# Reading a nanobody interface on a Bordetella secretion protein

A tyrosine stands out on one helix of this binding site, with methionines and arginines for neighbours. It belongs to the target, a type III secretion protein from Bordetella, and the sequence here may be just one domain of it. The binder is a nanobody.

Target sequence: MMPHTLPSPSLQVRELLQLLAHHYQLQRQWSKTVALLAALDALDAIDSQSLLALALGYLHQGEPRMALVTLDKRALRATPDAAGHLVRAQAMQALNRPDDARQAMRDYMALRAASCASATPP

Starting nanobody: ELQLVESGGGLVQAGGSLTVSCAASGFTFDLDTMHWSRQAPGKERELVATIISLGLTDYADTVKGRFTISRDNAKNTLYLQMNSLKPEDTAMYYCAREVLGGILTEYWGQGTQVTVSG

Predicted structure:
Amino acid sequence: MMPHTLPSPSLQVRELLQLLAHHYQLQRQWSKTVALLAALDALDAIDSQSLLALALGYLHQGEPRMALVTLDKRALRATPDAAGHLVRAQAMQALNRPDDARQAMRDYMALRAASCASATPP
Amino acid sequence: ELQLVESGGGLVQAGGSLTVSCAASGFTFDLDTMHWSRQAPGKERELVATIISLGLTDYADTVKGRFTISRDNAKNTLYLQMNSLKPEDTAMYYCAREVLGGILTEYWGQGTQVTVSG
Repeated sequence: MMPHTLPSPSLQVRELLQLLAHHYQLQRQWSKTVALLAALDALDAIDSQSLLALALGYLHQGEPRMALVTLDKRALRATPDAAGHLVRAQAMQALNRPDDARQAMRDYMALRAASCASATPP
Repeated sequence: ELQLVESGGGLVQAGGSLTVSCAASGFTFDLDTMHWSRQAPGKERELVATIISLGLTDYADTVKGRFTISRDNAKNTLYLQMNSLKPEDTAMYYCAREVLGGILTEYWGQGTQVTVSG
């Protein structure tokens, strides 16, 4: 019997399903990745890293609008990271919104420039 | 293993032009970002130009209008065309690739030296 996590599945089930989705993602099985993660999203049982994977999956399926919706949900939880800006830039480009795509790209580059300054090639 | 090999650096006079190349190895090139960075002696590394997989480009203000980044997916090669070169452009130029596969993973080349005299 599941605890009082309505409408959400238990934490153990959520973790298992997200691990399974990660497995599908690594094998580039995007339809399975999206199906599983979209179900978790509908149940409000998805973590921030899996929302990023879901957004990327929508892009691979040619659904950039759904990718943006997913990224906006993720952004409500925390300030977007470099990966979030990159997926957003690609979604905006796919939607032929060049000003928005360039802004997202600049946001991505700003975070990467800070990281780049600390990285030294051998 | 993904490898990045830069080439085409050298000595050029101020006002001249030079193209540097970056040959990327690896299987998939479609959903990534590639960029050129440069590092002059005694200075921090500077991001110069970026291209994402759908072809959108952007540049540092210091090179905008003079440098052009491009990629040839058939040859798996990234280019940086540098025109109107200045002594301030003297640096080691590095190619980098970021791939999103759950997390962002970054790969760097060894660099190619560009020296602008005059």

Nothing here has been assayed: structures and effects on binding are all model predictions. Numbering is sequential along each chain and follows no antibody scheme. Every mutant is built on the running best, initially the starting nanobody, and residues are the binder's unless assigned to the target.

## 1. D32→L and D58→F

This mutant is predicted to impair binding. In CDR2, D58 forms a salt bridge with target R106 and rests against target M105 and M109, while D32 in CDR1 only grazes target Q90. Phenylalanine cannot keep that bridge, but the mutant yields no reliable pose, and neither mutation can be blamed alone.

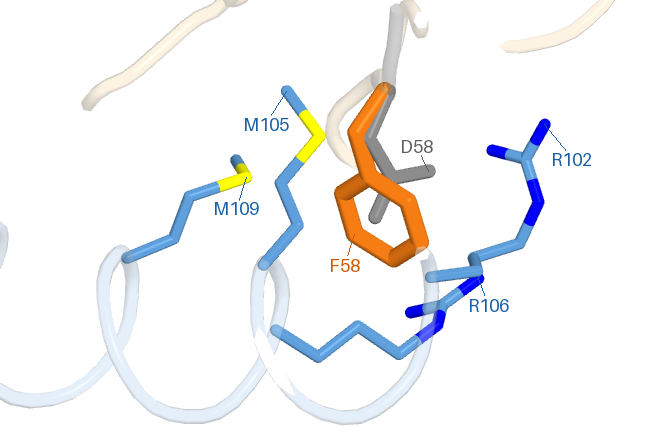
D58→F laid onto the earlier pose near target R102, M105, R106 and M109, with the old side chain gray, the new one orange and target residues blue. Dashes in these pictures mark polar contacts in a single prediction; some don't hold up in repeat predictions, and the text doesn't count them.

## 2. T33→M

Predicted affinity rises, making this the running best. In CDR1, threonine touches target Y108, whereas methionine also reaches target M105 and M109. Its longer, flexible side chain probably fits this hydrophobic patch better, even though T50 and D58 lose contact with target M105.

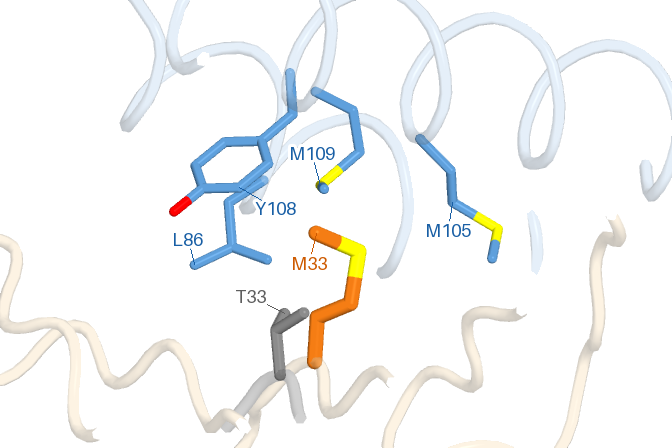
T33→M beside target L86, M105, Y108 and M109.

## 3. L100→D

The mutant underperforms in silico and is set aside. In CDR3, leucine lies against target L52, L56 and A83. Aspartate still meets target L56, and adds a salt bridge to target R28 and a hydrogen bond to target H60. These apparently fail to repay the lost hydrophobic packing and the cost of stripping water from a charge.

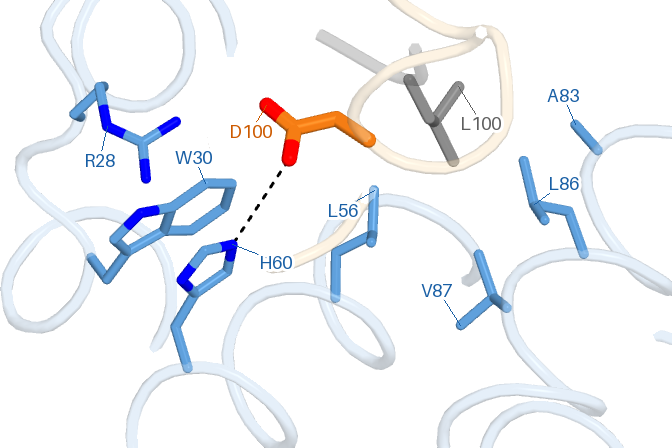
L100→D among target R28, W30, L56, H60 and A83.

## 4. G101→V and E106→Q

Together these CDR3 mutations bring a predicted gain, and both carry forward. V101 keeps the backbone hydrogen bond to target Q25 and adds contact with target L26, while Q106 gives up a salt bridge to target R112. The added nonpolar contact may outweigh that loss, though the effects are not separated.

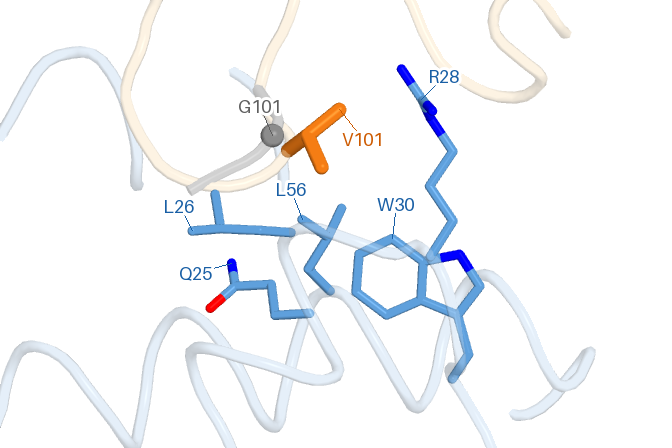
G101→V near target Q25, L26, R28 and W30.

## 5. I52→D and S53→F

These CDR2 mutations are predicted to weaken binding sharply. I52 nestles against target Q90, Q93 and M105, a surface that aspartate hardly reaches. F53 replaces serine's hydrogen bond to target Q90 with simple packing, and the D32 backbone also loses its bond there. Either mutation could be responsible.

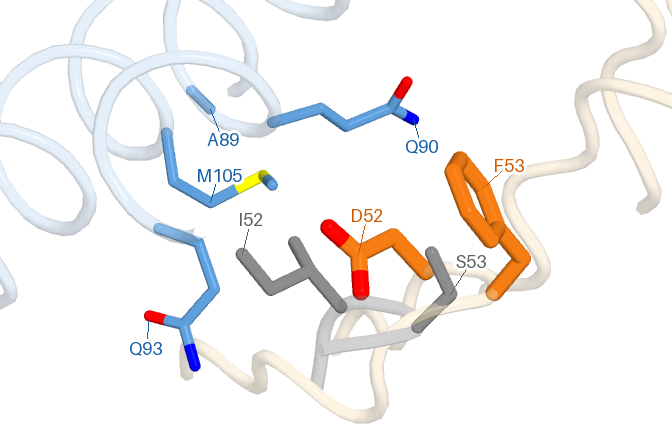
I52→D and S53→F with target A89, Q90, Q93 and M105.

## 6. L54→G

This mutant outperforms the running best in silico and replaces it. Glycine surrenders most of leucine's contact with target Q93 and A94, but binder S53 and L56 gain backbone hydrogen bonds to target Q93. Glycine's conformational freedom may let CDR2 settle against the helix.

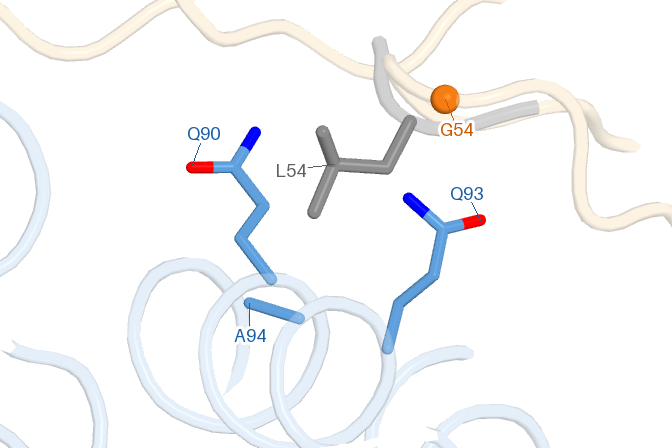
L54→G beside target Q90, Q93 and A94.

## 7. L56→Y and V99→L

Predicted affinity is essentially unchanged, so neither mutation is kept. Tyrosine retains leucine's contacts with target Q93, P98 and A101, but exchanges target R102 and M105 for a hydrogen bond to target N96, perhaps an even trade. In CDR3, position 99 only brushes target L86 with either side chain.

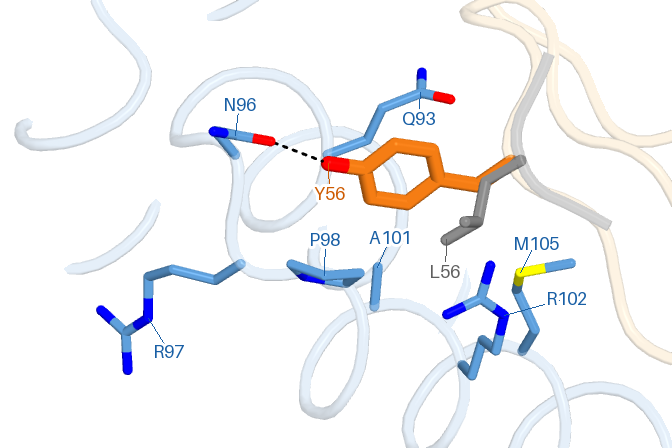
L56→Y among target Q93, N96, P98, A101, R102 and M105.

## 8. L31→D and S53→F

The result is a large predicted loss. In CDR1, L31 leans on target L59, H60 and Q90, whereas aspartate keeps only the histidine, now with a hydrogen bond. F53 preserves the backbone bond to target Q93. Lost leucine packing is a plausible cause, but S53→F also appears in mutant 5 and could contribute to both losses.

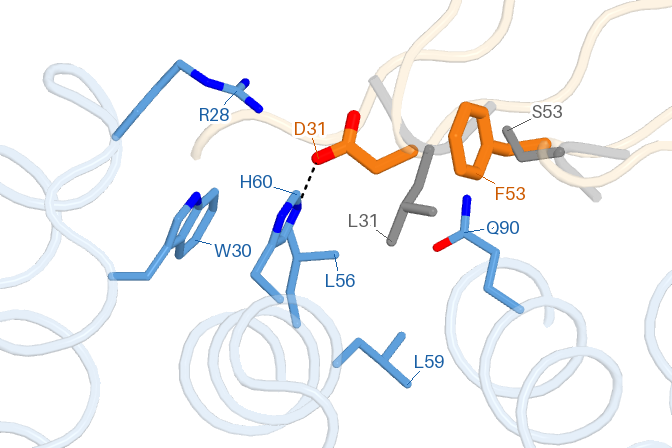
L31→D and S53→F with target R28, W30, L56, L59, H60 and Q90.

## 9. E98→D and Q106→E

This CDR3 pair is predicted to strengthen binding and becomes the running best. The shorter D98 keeps the hydrogen bond to target Y108 and the salt bridge to target R112, and now also presses against that arginine. E106 restores its original bridge to the same residue, and H35 adds a hydrogen bond to it. A fuller polar network around the arginine probably explains the gain.

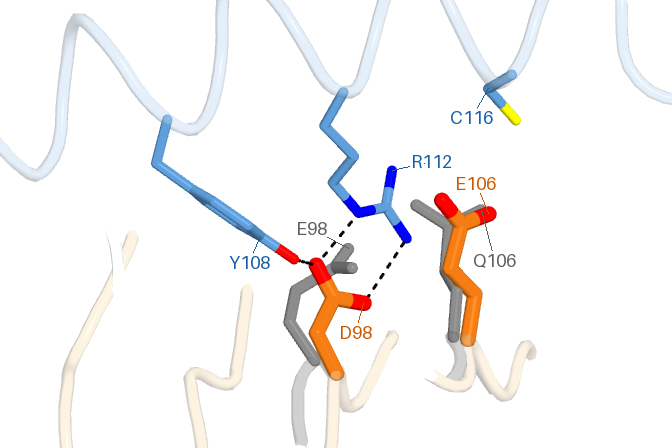
E98→D and Q106→E near target Y108, R112 and C116.

## 10. L100→W and V101→L

Predicted affinity falls steeply. Tryptophan keeps contact with target A83 but shifts from target L56 to L52. L101 finds no stable partner, losing valine's backbone bond to target Q25 and its contacts with target R28 and W30. The combined bulk may displace the tip of CDR3.

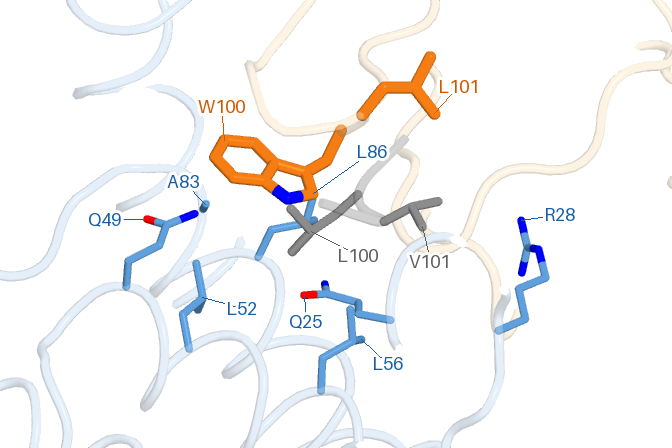
L100→W and V101→L with target Q25, R28, L52, L56 and A83.

## 11. D32→Y and L104→Y

This pair underperforms badly in silico. In the running best, the D32 backbone bonds to target Q90, and L104 in CDR3 sits against target Y108. The larger rings might crowd the interface, but the mutant cannot be placed with confidence, so no new contacts support that explanation.

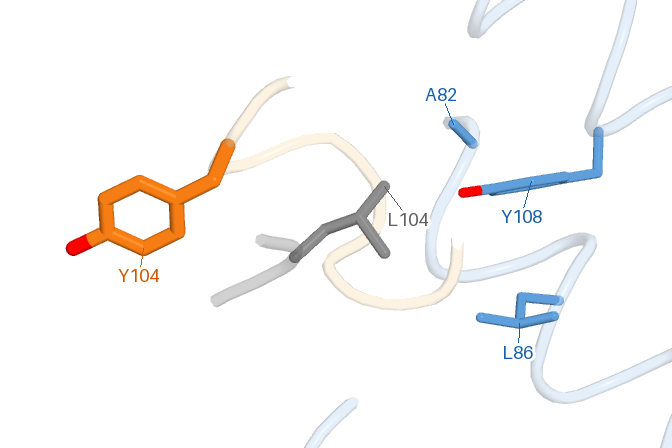
L104→Y laid onto the earlier pose near target A82, L86 and Y108.

## 12. D58→I

The mutation is predicted to impair binding severely. Isoleucine adds contact with target M105 and M109 but forfeits the salt bridge to target R106, and the backbone bonds from binder G55 and L56 to target Q93 disappear. Consistent with mutant 1, charge seems more valuable here than extra hydrophobic surface.

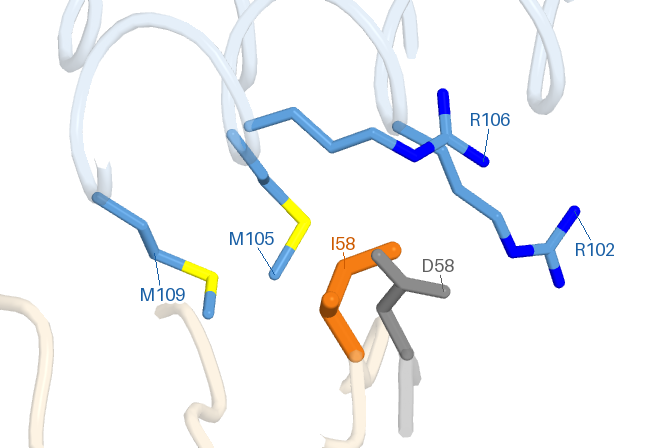
D58→I beside target R102, M105, R106 and M109.

## 13. G55→Y

A large predicted loss follows. Glycine's backbone hydrogen bond to target Q93 gives way to packing by tyrosine, and binder L56 loses its bond to the same glutamine. This CDR2 turn may need a backbone shape that glycine adopts more easily.

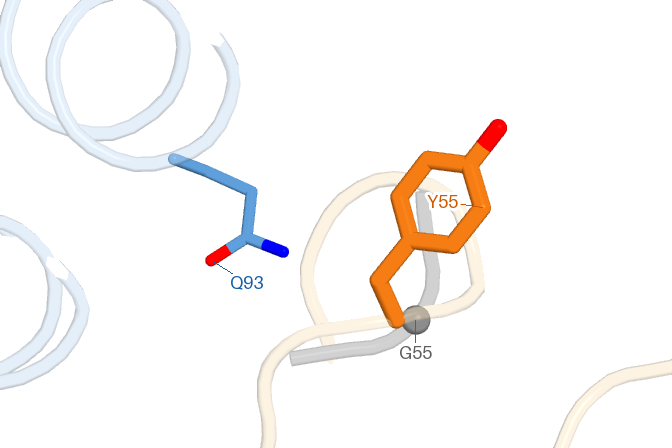
G55→Y next to target Q93.

## 14. T57→I

This CDR2 mutation is predicted to weaken binding. Both residues make the same backbone hydrogen bond to target R102, so local contacts do not explain the result. Farther away, CDR3 loses contacts with target Q25, R28 and A83, which may reflect a shifted pose.

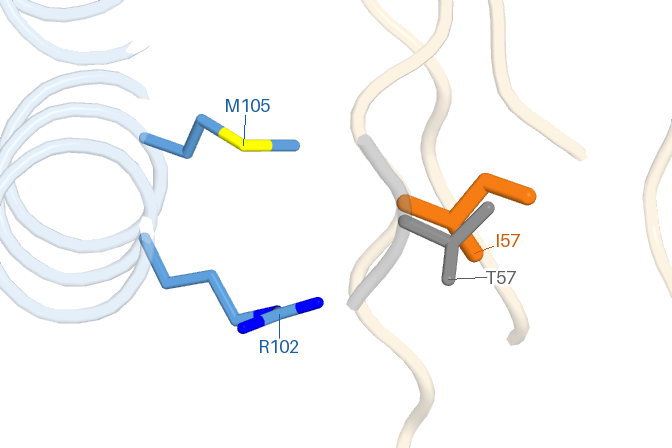
T57→I near target R102 and M105.

## 15. G54→N and L56→D

Here predicted affinity falls a long way. N54, like glycine, scarcely meets target Q93. D56 loses leucine's backbone bond to that glutamine, along with its contacts with target P98, A101, R102 and M105. A short, charged side chain probably suits this largely nonpolar surface poorly, although N54 may share the blame.

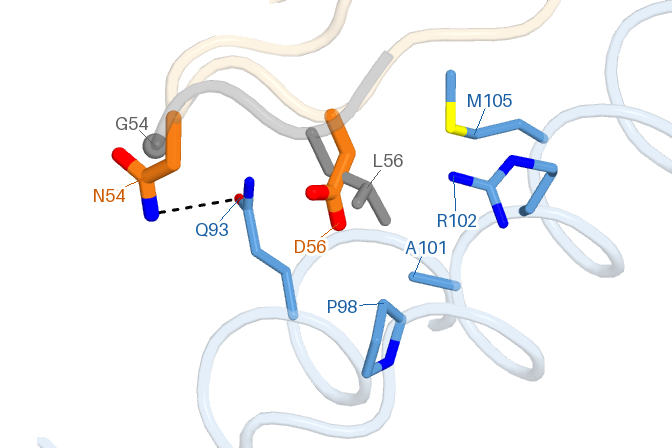
G54→N and L56→D with target Q93, P98, A101, R102 and M105.

## 16. G102→Y

Predicted binding holds about level, and glycine stays. At this CDR3 position, glycine skims target Q25, L26 and Q49. Tyrosine engages them fully, reaches target H22 and adds a backbone bond to target Q49. The added contacts bring no evident benefit, a reminder that a larger interface need not be a better one.

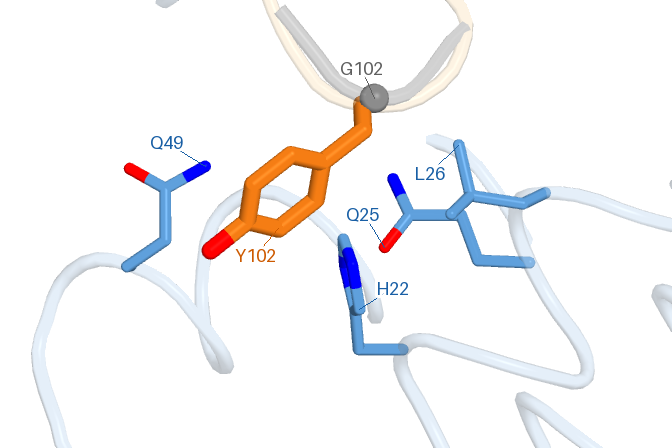
G102→Y beside target H22, Q25, L26 and Q49.

## 17. G54→N and L56→I

The mutant underperforms in silico. N54 now rests against target Q93, while I56 keeps the backbone bond there but loses target A101 and M105. The loss is milder than in mutant 15, which shares N54, suggesting that position 56 prefers a hydrophobic residue to an acid. The remaining deficit could come from isoleucine's shape or from replacing glycine.

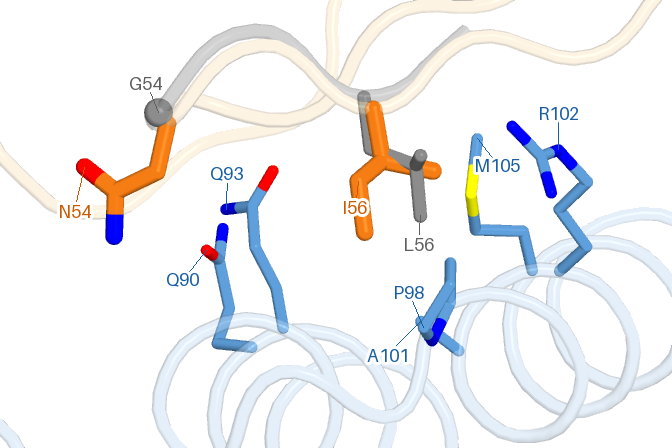
G54→N and L56→I with target Q90, Q93, P98, A101, R102 and M105.

## The overall best

Mutant 9 leads the series, with a large predicted gain over the start. It carries T33→M, L54→G, E98→D and G101→V, with position 106 back at its original glutamate.

Final nanobody: ELQLVESGGGLVQAGGSLTVSCAASGFTFDLDMMHWSRQAPGKERELVATIISGGLTDYADTVKGRFTISRDNAKNTLYLQMNSLKPEDTAMYYCARDVLVGILTEYWGQGTQVTVSG

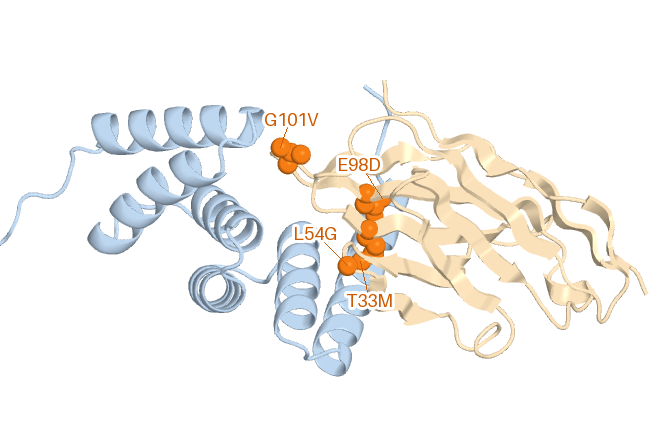
The whole final complex, with the target pale blue, the binder pale orange and side chains that differ from the start as orange spheres.

## What this target wants from a binder

The predictions favor a hydrophobic centre with acids facing the nearby arginines. M33 covers target M105, Y108 and M109, supported by aliphatic side chains at binder positions 52, 56 and 104. D58 pairs with target R106, while D98 and E106 converge on target R112.

On the other side of the site, they favor moderately sized nonpolar residues: L31 and L100 against target L56, and V101 beside target R28 and W30. In CDR2, glycines at 54 and 55 appear to help the backbone bond to target Q93.

The predictions argue against putting aspartate into the hydrophobic contacts, trading the acid at 58 for a nonpolar residue, or replacing T57 with isoleucine. A bulky ring is disfavored at 55, and is suspect at 32, 53, 100 and 104, where the evidence comes only from paired mutations. Tyrosine appears tolerated at 56 and 102, without a predicted gain.